A binder for this bacterial DUF1843 domain-containing protein has to cover a mostly helical surface of mixed chemistry. Leucines, methionines and a tryptophan offer nonpolar area to bury, but they lie among glutamines and charged side chains that need either water or a polar partner. All binding outcomes described here are predictions, drawn from complexes that are themselves computed rather than measured.

The target sequence is: METSELAKILVALGCPSEKSSEMAAQLDKRAKQLAEQKSRAYDEALQHLLQLMKQGWAAQDRSQ

The starting binder is a nanobody, numbered sequentially rather than by an antibody scheme: EVQLVESGGGLVQPGGSLRLSCAASGFTFSDAYMHWVRQAPGKGLEWIGRISDGGGTVYAPSLKSLVTISRDNSKNTLYLQMNSLRAEDTATYYCVRALDFGGRFFFPHWGQGTTVTVSS

Predicted complex (target, then binder):
């Protein structure tokens, strides 16, 4: 996935637009590392990272 | 440059305890929300919990009684205490710095991880 497309997805999820490029680059880098280390497709690794964020958000919401 | 370095992993017996450390640099540690995440072999990523800048903790419900997250701001260090370890706790454990926007955490910065193996 292009990092510019990932940045748009992050904005839709609540990331401020001025931070979205940096955050997209870091998630892209991590997804590539995971795909290499675990012999997985990049898209699968990226989905795991996004689902992880949602796990944290749900737990935070329940604690309030 | 943000750097996170986990340590303290290794081989431990079932029922044992282990404390992981994460040395942080390149940012104001005392202002950051810090998270622990793990990945068991062949599995997806599992969120363990987080500690706020004020020391407030939130844990994954399944791990709440088994783990404790703490921080020492004077040493720029994050900790994970794990007790009553089981085979399913075998994983690579990652220290993660989060950025929080309106209660939504985003995880731009990760350590390399430290591996915990629970085996007799």
């Amino acid at each position: 996935m292009e990092t510019s497309e990932l940045a748009k997805i992050l904005v839709a999820l609540g990331c401020p637009s001025e931070k979205s490029s940096e955050m997209a680059a870091q998630l892209d880098k991590r997804a590539k590392q995971l795909a290499e280390q675990k012999s997985r497709a990049y898209d699968e690794a990226l989905q795991h990272l996004l689902q992880l964020m949602k796990q944290g958000w749900a737990a935070q919401d329940r604690s309030q | 440059e943000v750097q996170l370095v986990e340590s303290g992993g290794g081989l431990v017996q079932p029922g044992g305890s282990l404390r992981l450390s994460c040395a942080a640099s390149g940012f104001t540690f005392s202002d950051a929300y810090m998270h622990w995440v793990r990945q068991a072999p062949g599995k997806g990523l599992e969120w363990i919990g987080r500690i706020s800048d004020g020391g407030g903790t939130v844990y994954a419900p399944s791990l709440k009684s088994l783990v404790t997250i703490s921080r020492d701001n004077s040493k720029n260090t994050l900790y994970l205490q794990m007790n009553s370890l089981r085979a399913e706790d075998t994983a690579t454990y990652y220290c993660v710095r989060a950025l929080d926007f309106g209660g939504r955490f985003f995880f731009p910065h990760w350590g390399q991880g430290t591996t915990v193996t629970v085996s007799s």

Its CDR3 loop lays F101, F105, F106 and F107 against the target, while framework residues V37, L45, W47 and W110 gather around target L52. Each mutant is built on and compared with the template, meaning the best design so far.

Introduced into CDR3, F105I gives a predicted affinity that is severely compromised. In the template, F105 rests against target W57 and Q60 and makes a backbone hydrogen bond to W57. Isoleucine keeps the hydrophobicity but replaces a flat ring with a shorter, branched chain. The mutant cannot be placed reliably on the target, so a need for the ring is only an inference.

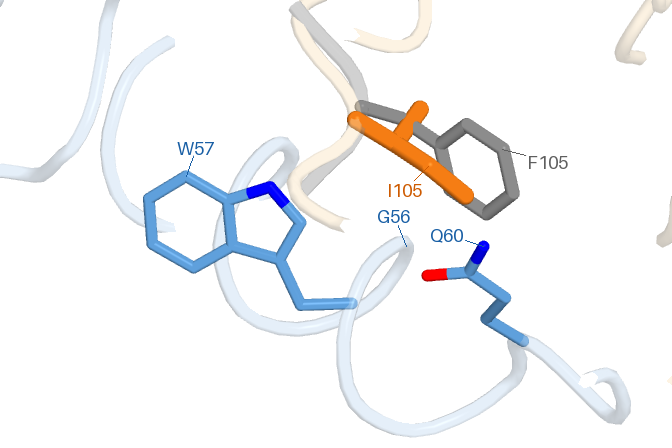
F105I is shown near target G56, W57 and Q60, with the old side chain gray, the new one orange and target residues blue. The close-ups each come from a single predicted structure, whose polar contacts are dashed; the discussion ignores those that don't recur across predictions.

Assuming the binder acquires F105N, the modeled complex is far less stable. An amide could in principle pair with target Q60, but it offers little surface to replace the phenyl ring against target W57. No dependable binding geometry emerges from which to read its contacts.

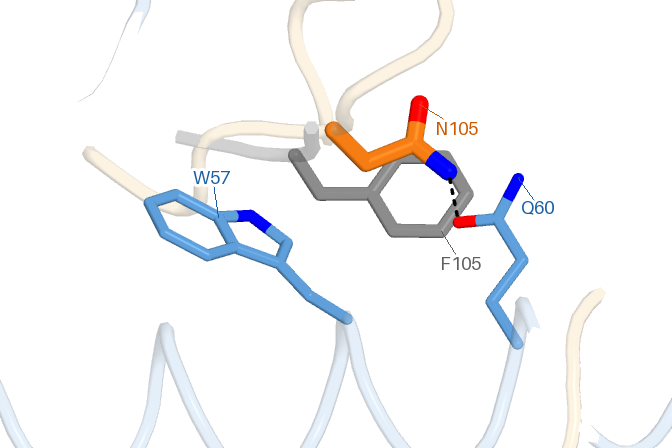
F105N is shown beside target W57 and Q60.

Per the model, F106W probably impairs recognition of the target. This CDR3 phenylalanine sits among target L10, C15, M23, M53 and W57. Tryptophan keeps those neighbors and also reaches target L13 and G14. Elsewhere, however, binder L99 leaves target M23, binder R104 loses its salt bridge to target D61, and binder F105 stops packing against target W57. The larger ring seems to fit at the expense of the surrounding loop.

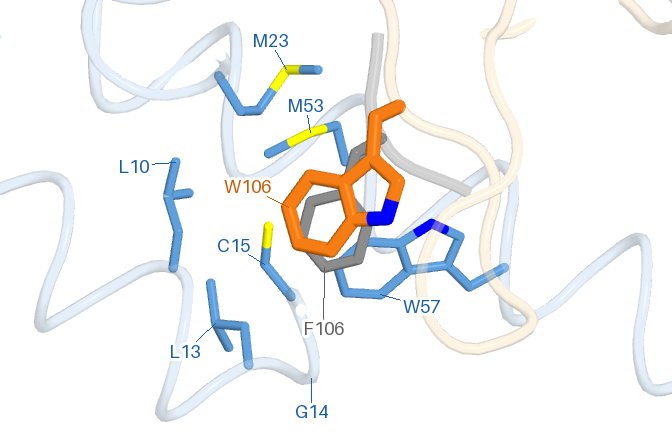
F106W is shown among target L10, L13, G14, C15, M23, M53 and W57.

Placed at the same position, F106P gives a much weaker predicted affinity, and the mutant has no well-defined placement on the target. Proline removes the aromatic ring from its nonpolar surroundings and also restricts the backbone. Either change could account for the loss.

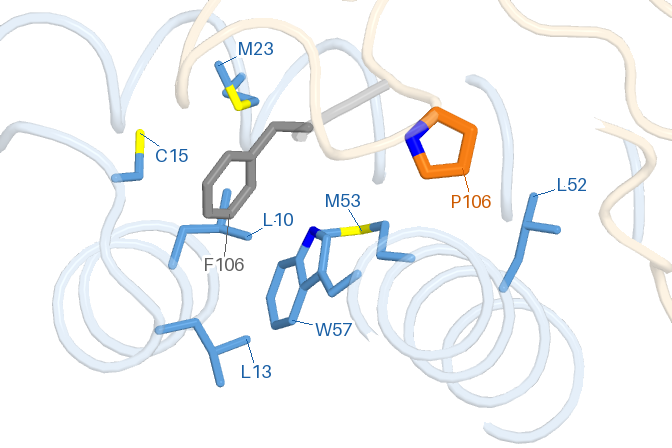
F106P is overlaid on the template's pose, near target L10, C15, M23, M53 and W57.

If the binder takes on F105L, the complex is expected to be far less stable. Leucine is often a mild replacement for phenylalanine, yet here its position against target W57 and Q60 cannot be established. Together with the isoleucine mutant, this suggests that hydrophobicity alone is insufficient and that a broad, flat face matters.

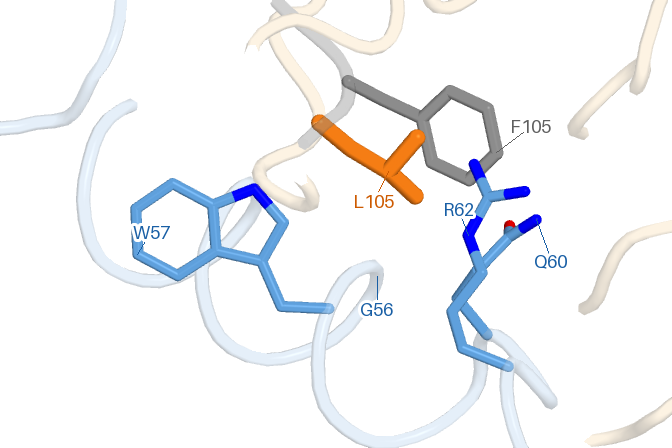
F105L is shown with target G56, W57, Q60 and R62.

The model indicates that F101I probably weakens recognition. In the template, this CDR3 ring spans target C15 and P16 in a loop and K19 and M23 in the adjoining helix. Isoleucine holds only the loop pair, apparently lacking the reach to bridge both elements, and a new contact between binder F105 and target G56 does not compensate.

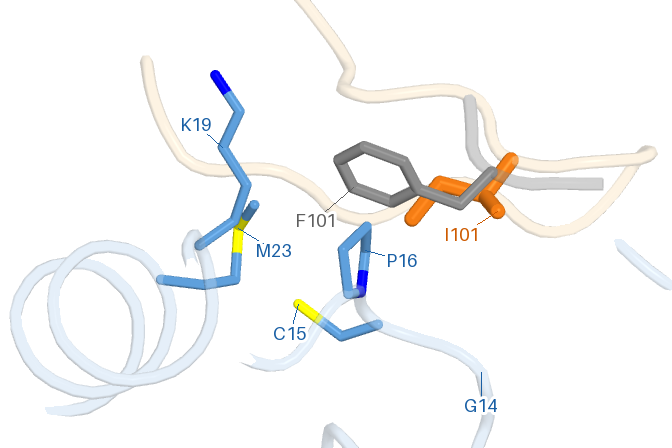
F101I is shown beside target C15, P16, K19 and M23.

With F101M in the binder, computed affinity is also reduced. Methionine reaches target P16, K19 and M23 but gives up C15, and the backbone hydrogen bond between binder K43 and target R40 disappears. Each replacement at 101 thus covers only part of the patch, which suggests that the width of the ring is useful.

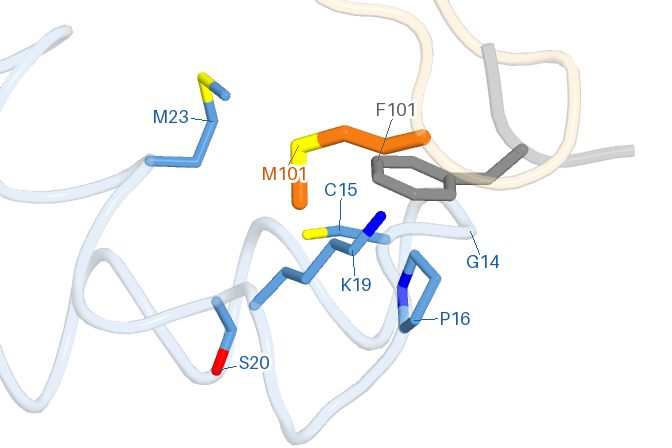
F101M is shown near target C15, P16, K19, S20 and M23.

Assuming the binder acquires R50Q and P108T together, the complex is predicted to be more stable. In CDR2, glutamine preserves the hydrogen bond that arginine makes to target Q60 and also packs against that residue, without bringing a charge. In CDR3, threonine trades the proline's contact with target Q26 for one with M23. Binder R104 gains a hydrogen bond to the backbone of target L13, and binder F105 extends onto target M53 and G56. The framework gives up some contacts, those of K43 with target R40 and of L45 with target L49 and Q55. CDR3 may be seating more closely, although neither substitution can be credited separately. Both enter the template.

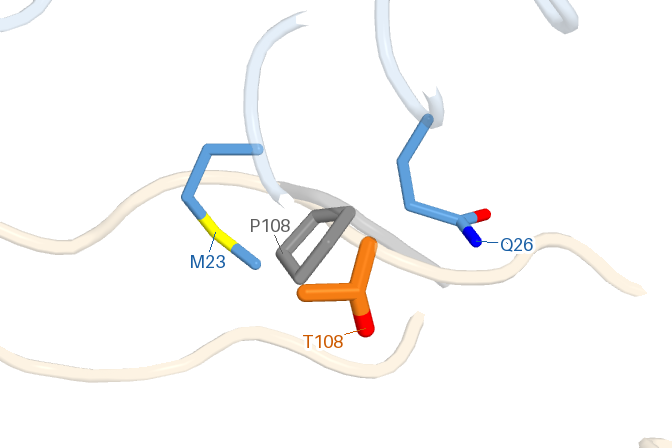
P108T is shown with target M23 and Q26.

Per the model, L99V probably leaves recognition intact. Both side chains touch target M23 from CDR3, so this contact appears to tolerate a shorter hydrophobic residue. With no clear gain, the template keeps leucine.

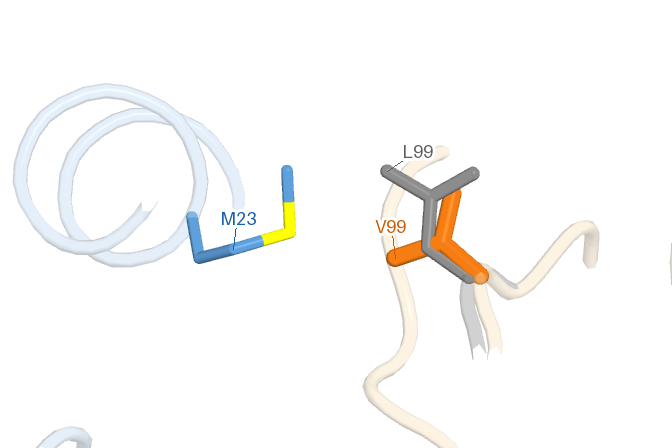
L99V is shown next to target M23.

Introduced together into CDR3, D100E and F106W give a predicted affinity that is conserved. Glutamate, like aspartate, only grazes target Q60. Binder F106 already reaches target L13 and G14 in this template, and tryptophan merely exchanges target M53 for M23, while binder L45 regains target L49. The earlier penalty for tryptophan is not evident, but either the changed template or D100E could be responsible. Neither substitution is kept.

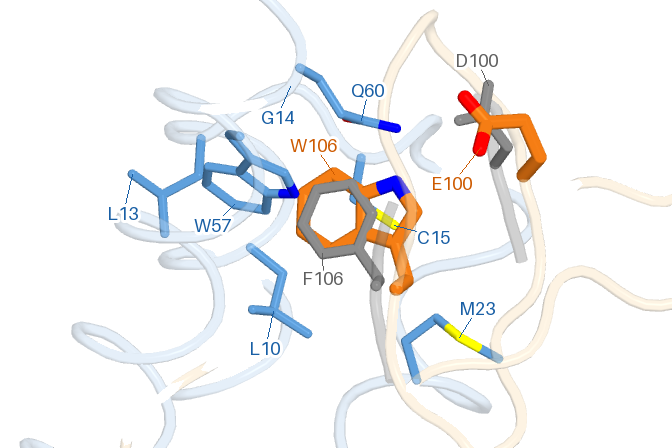
D100E and F106W are shown with target L10, L13, G14, C15, M23, W57 and Q60.

Once the binder carries V58L, the modeled complex is more stable. This CDR2 valine touches target A59 and S63, whereas the longer leucine lies against Q60 and S63. Binder D100 now forms a hydrogen bond to target Q60 as well, so closer enclosure of that glutamine is a plausible source of the gain. Binder W47 also shifts its packing from target L52 to Q55, and binder F106 from target M53 to M23. V58L joins the template.

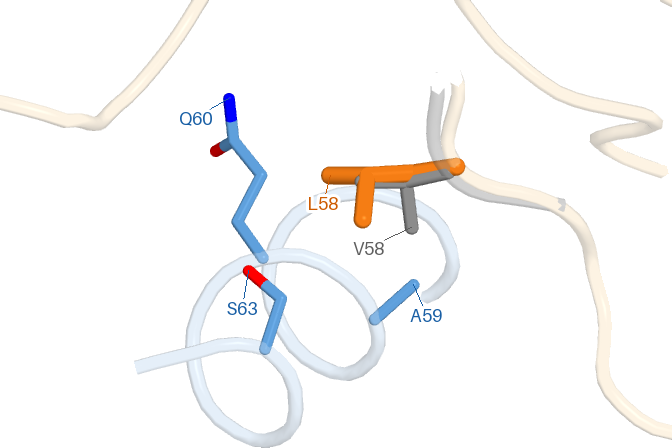
V58L is shown beside target A59, Q60 and S63.

According to the model, G54S probably makes little difference to recognition. Neither glycine nor serine at this CDR2 position keeps a persistent contact with the target, so the added hydroxyl has no evident partner there. The template retains glycine.

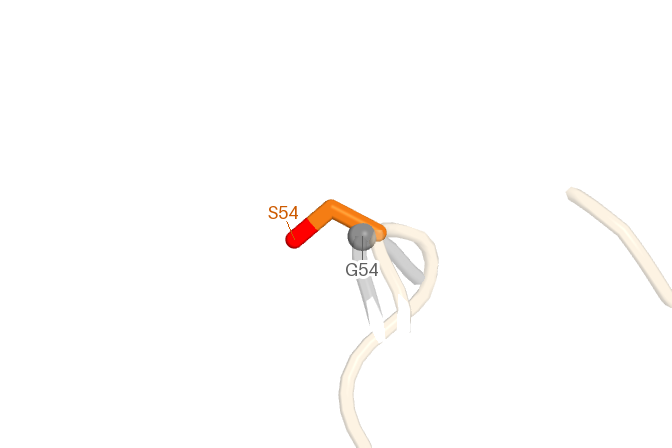
G54S is shown with no target residue close enough to draw.

Built into CDR3, F107P gives an improved predicted affinity. Phenylalanine contacts target L52 and M53, and proline keeps only M53. The framework, however, picks up contacts: binder L45 meets target H48 and L49, and binder W47 moves its packing from target Q55 back to L52. Removing the bulky ring may let the framework settle against the helix, and proline may also steady the loop in its bound shape. The substitution is carried forward.

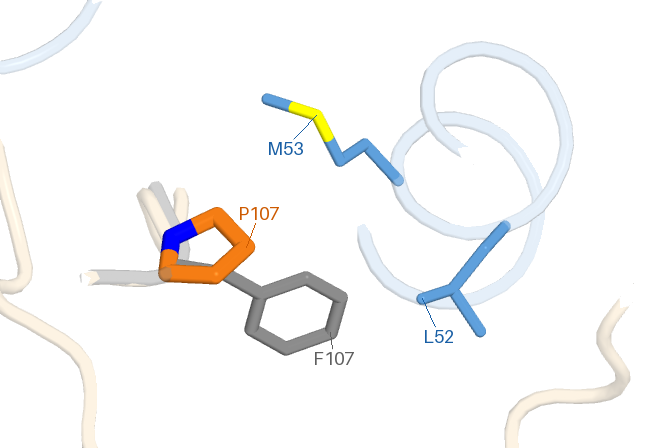
F107P is shown with target L52 and M53.

Should the binder acquire F105Y, the complex is expected to be less stable. By now F105 lies against target M53, G56, W57 and Q60, with backbone hydrogen bonds to W57 and Q60. Tyrosine preserves all of this and adds a hydrogen bond to the backbone of target L52, so the contacts do not explain the decline. One possibility is that stripping water from the hydroxyl costs more than the new bond repays.

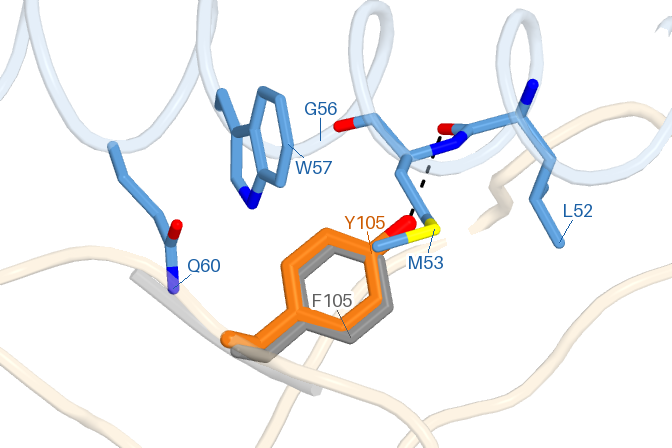
F105Y is shown among target L52, M53, G56, W57 and Q60.

Per the model, L58F combined with L99I probably impairs recognition severely. In CDR2, leucine covers target A59, Q60 and S63 in the current template, while phenylalanine touches only S63. In CDR3, isoleucine still meets target M23, but binder F101 loses that residue. The salt bridge from binder R104 to target D61 and the backbone hydrogen bond between binder F105 and target Q60 also vanish. An oversized ring at 58 is a reasonable suspect, since position 99 earlier accepts the similarly branched valine, but this mutant does not separate the two effects. The template is unchanged.

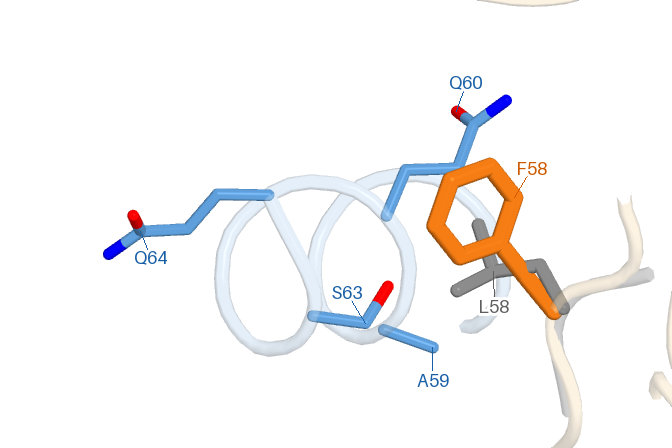
L58F is shown near target A59, Q60, S63 and Q64.

Introduced into the binder, F105Q gives a sharply lower computed affinity. The backbone hydrogen bond to target W57 survives, but the one to Q60 goes, along with all the packing that the ring supplies. Hydrogen bonds from binder Q50 to target Q60 and from binder R104 to the backbone of target L13 are lost too, suggesting that the ring helps position other parts of the interface.

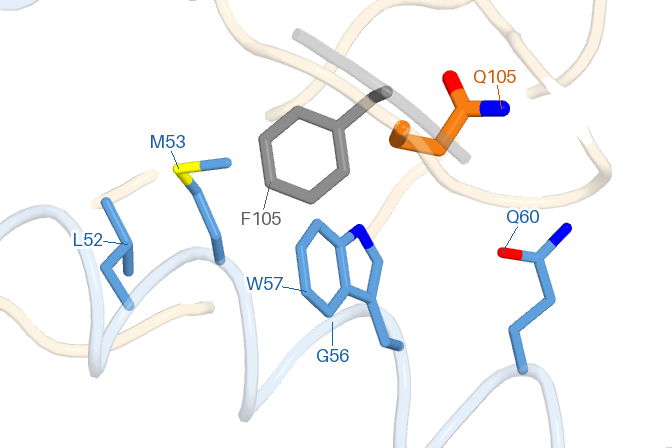
F105Q is shown with target L52, M53, G56, W57 and Q60.

The best design overall carries R50Q, V58L, F107P and P108T. Its interface is modeled with confidence, and it is predicted to bind far better than the starting nanobody.

Its sequence is: EVQLVESGGGLVQPGGSLRLSCAASGFTFSDAYMHWVRQAPGKGLEWIGQISDGGGTLYAPSLKSLVTISRDNSKNTLYLQMNSLRAEDTATYYCVRALDFGGRFFPTHWGQGTTVTVSS

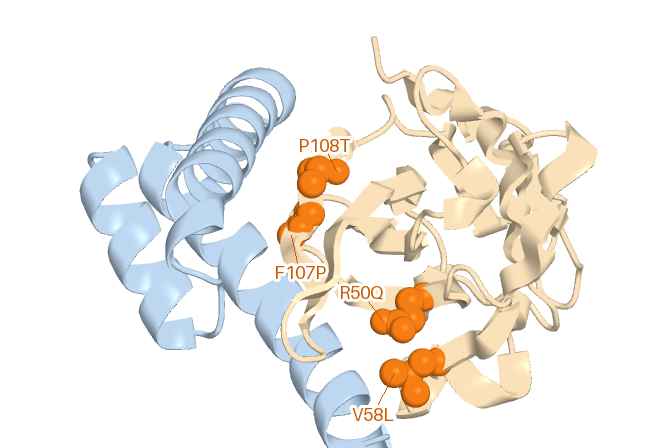
The whole final complex is shown with the target pale blue, the binder pale orange and side chains that differ from the start as orange spheres.

The predictions favor a binder anchored by phenylalanines at 101, 105 and 106. F105, against target M53, G56, W57 and Q60, accepts none of the replacements tried: aliphatic and amide side chains cost heavily, and even tyrosine falls short. F101 bridges target C15 and P16 to K19 and M23 better than isoleucine or methionine does. At 106, proline is strongly disfavored and tryptophan shows no advantage. Position 107 differs in preferring compact proline to phenylalanine, with framework V37, L45, W47 and W110 covering target L52.

Around this core, the models favor leucine at 58 and hydrogen-bonding partners for target Q60, supplied by binder Q50 and D100, although Q50 is supported only in combination with T108. Leucine or valine serves at 99, and the pairing of L58F with L99I is best avoided. So is added bulk that comes at the price of the salt bridge between binder R104 and target D61.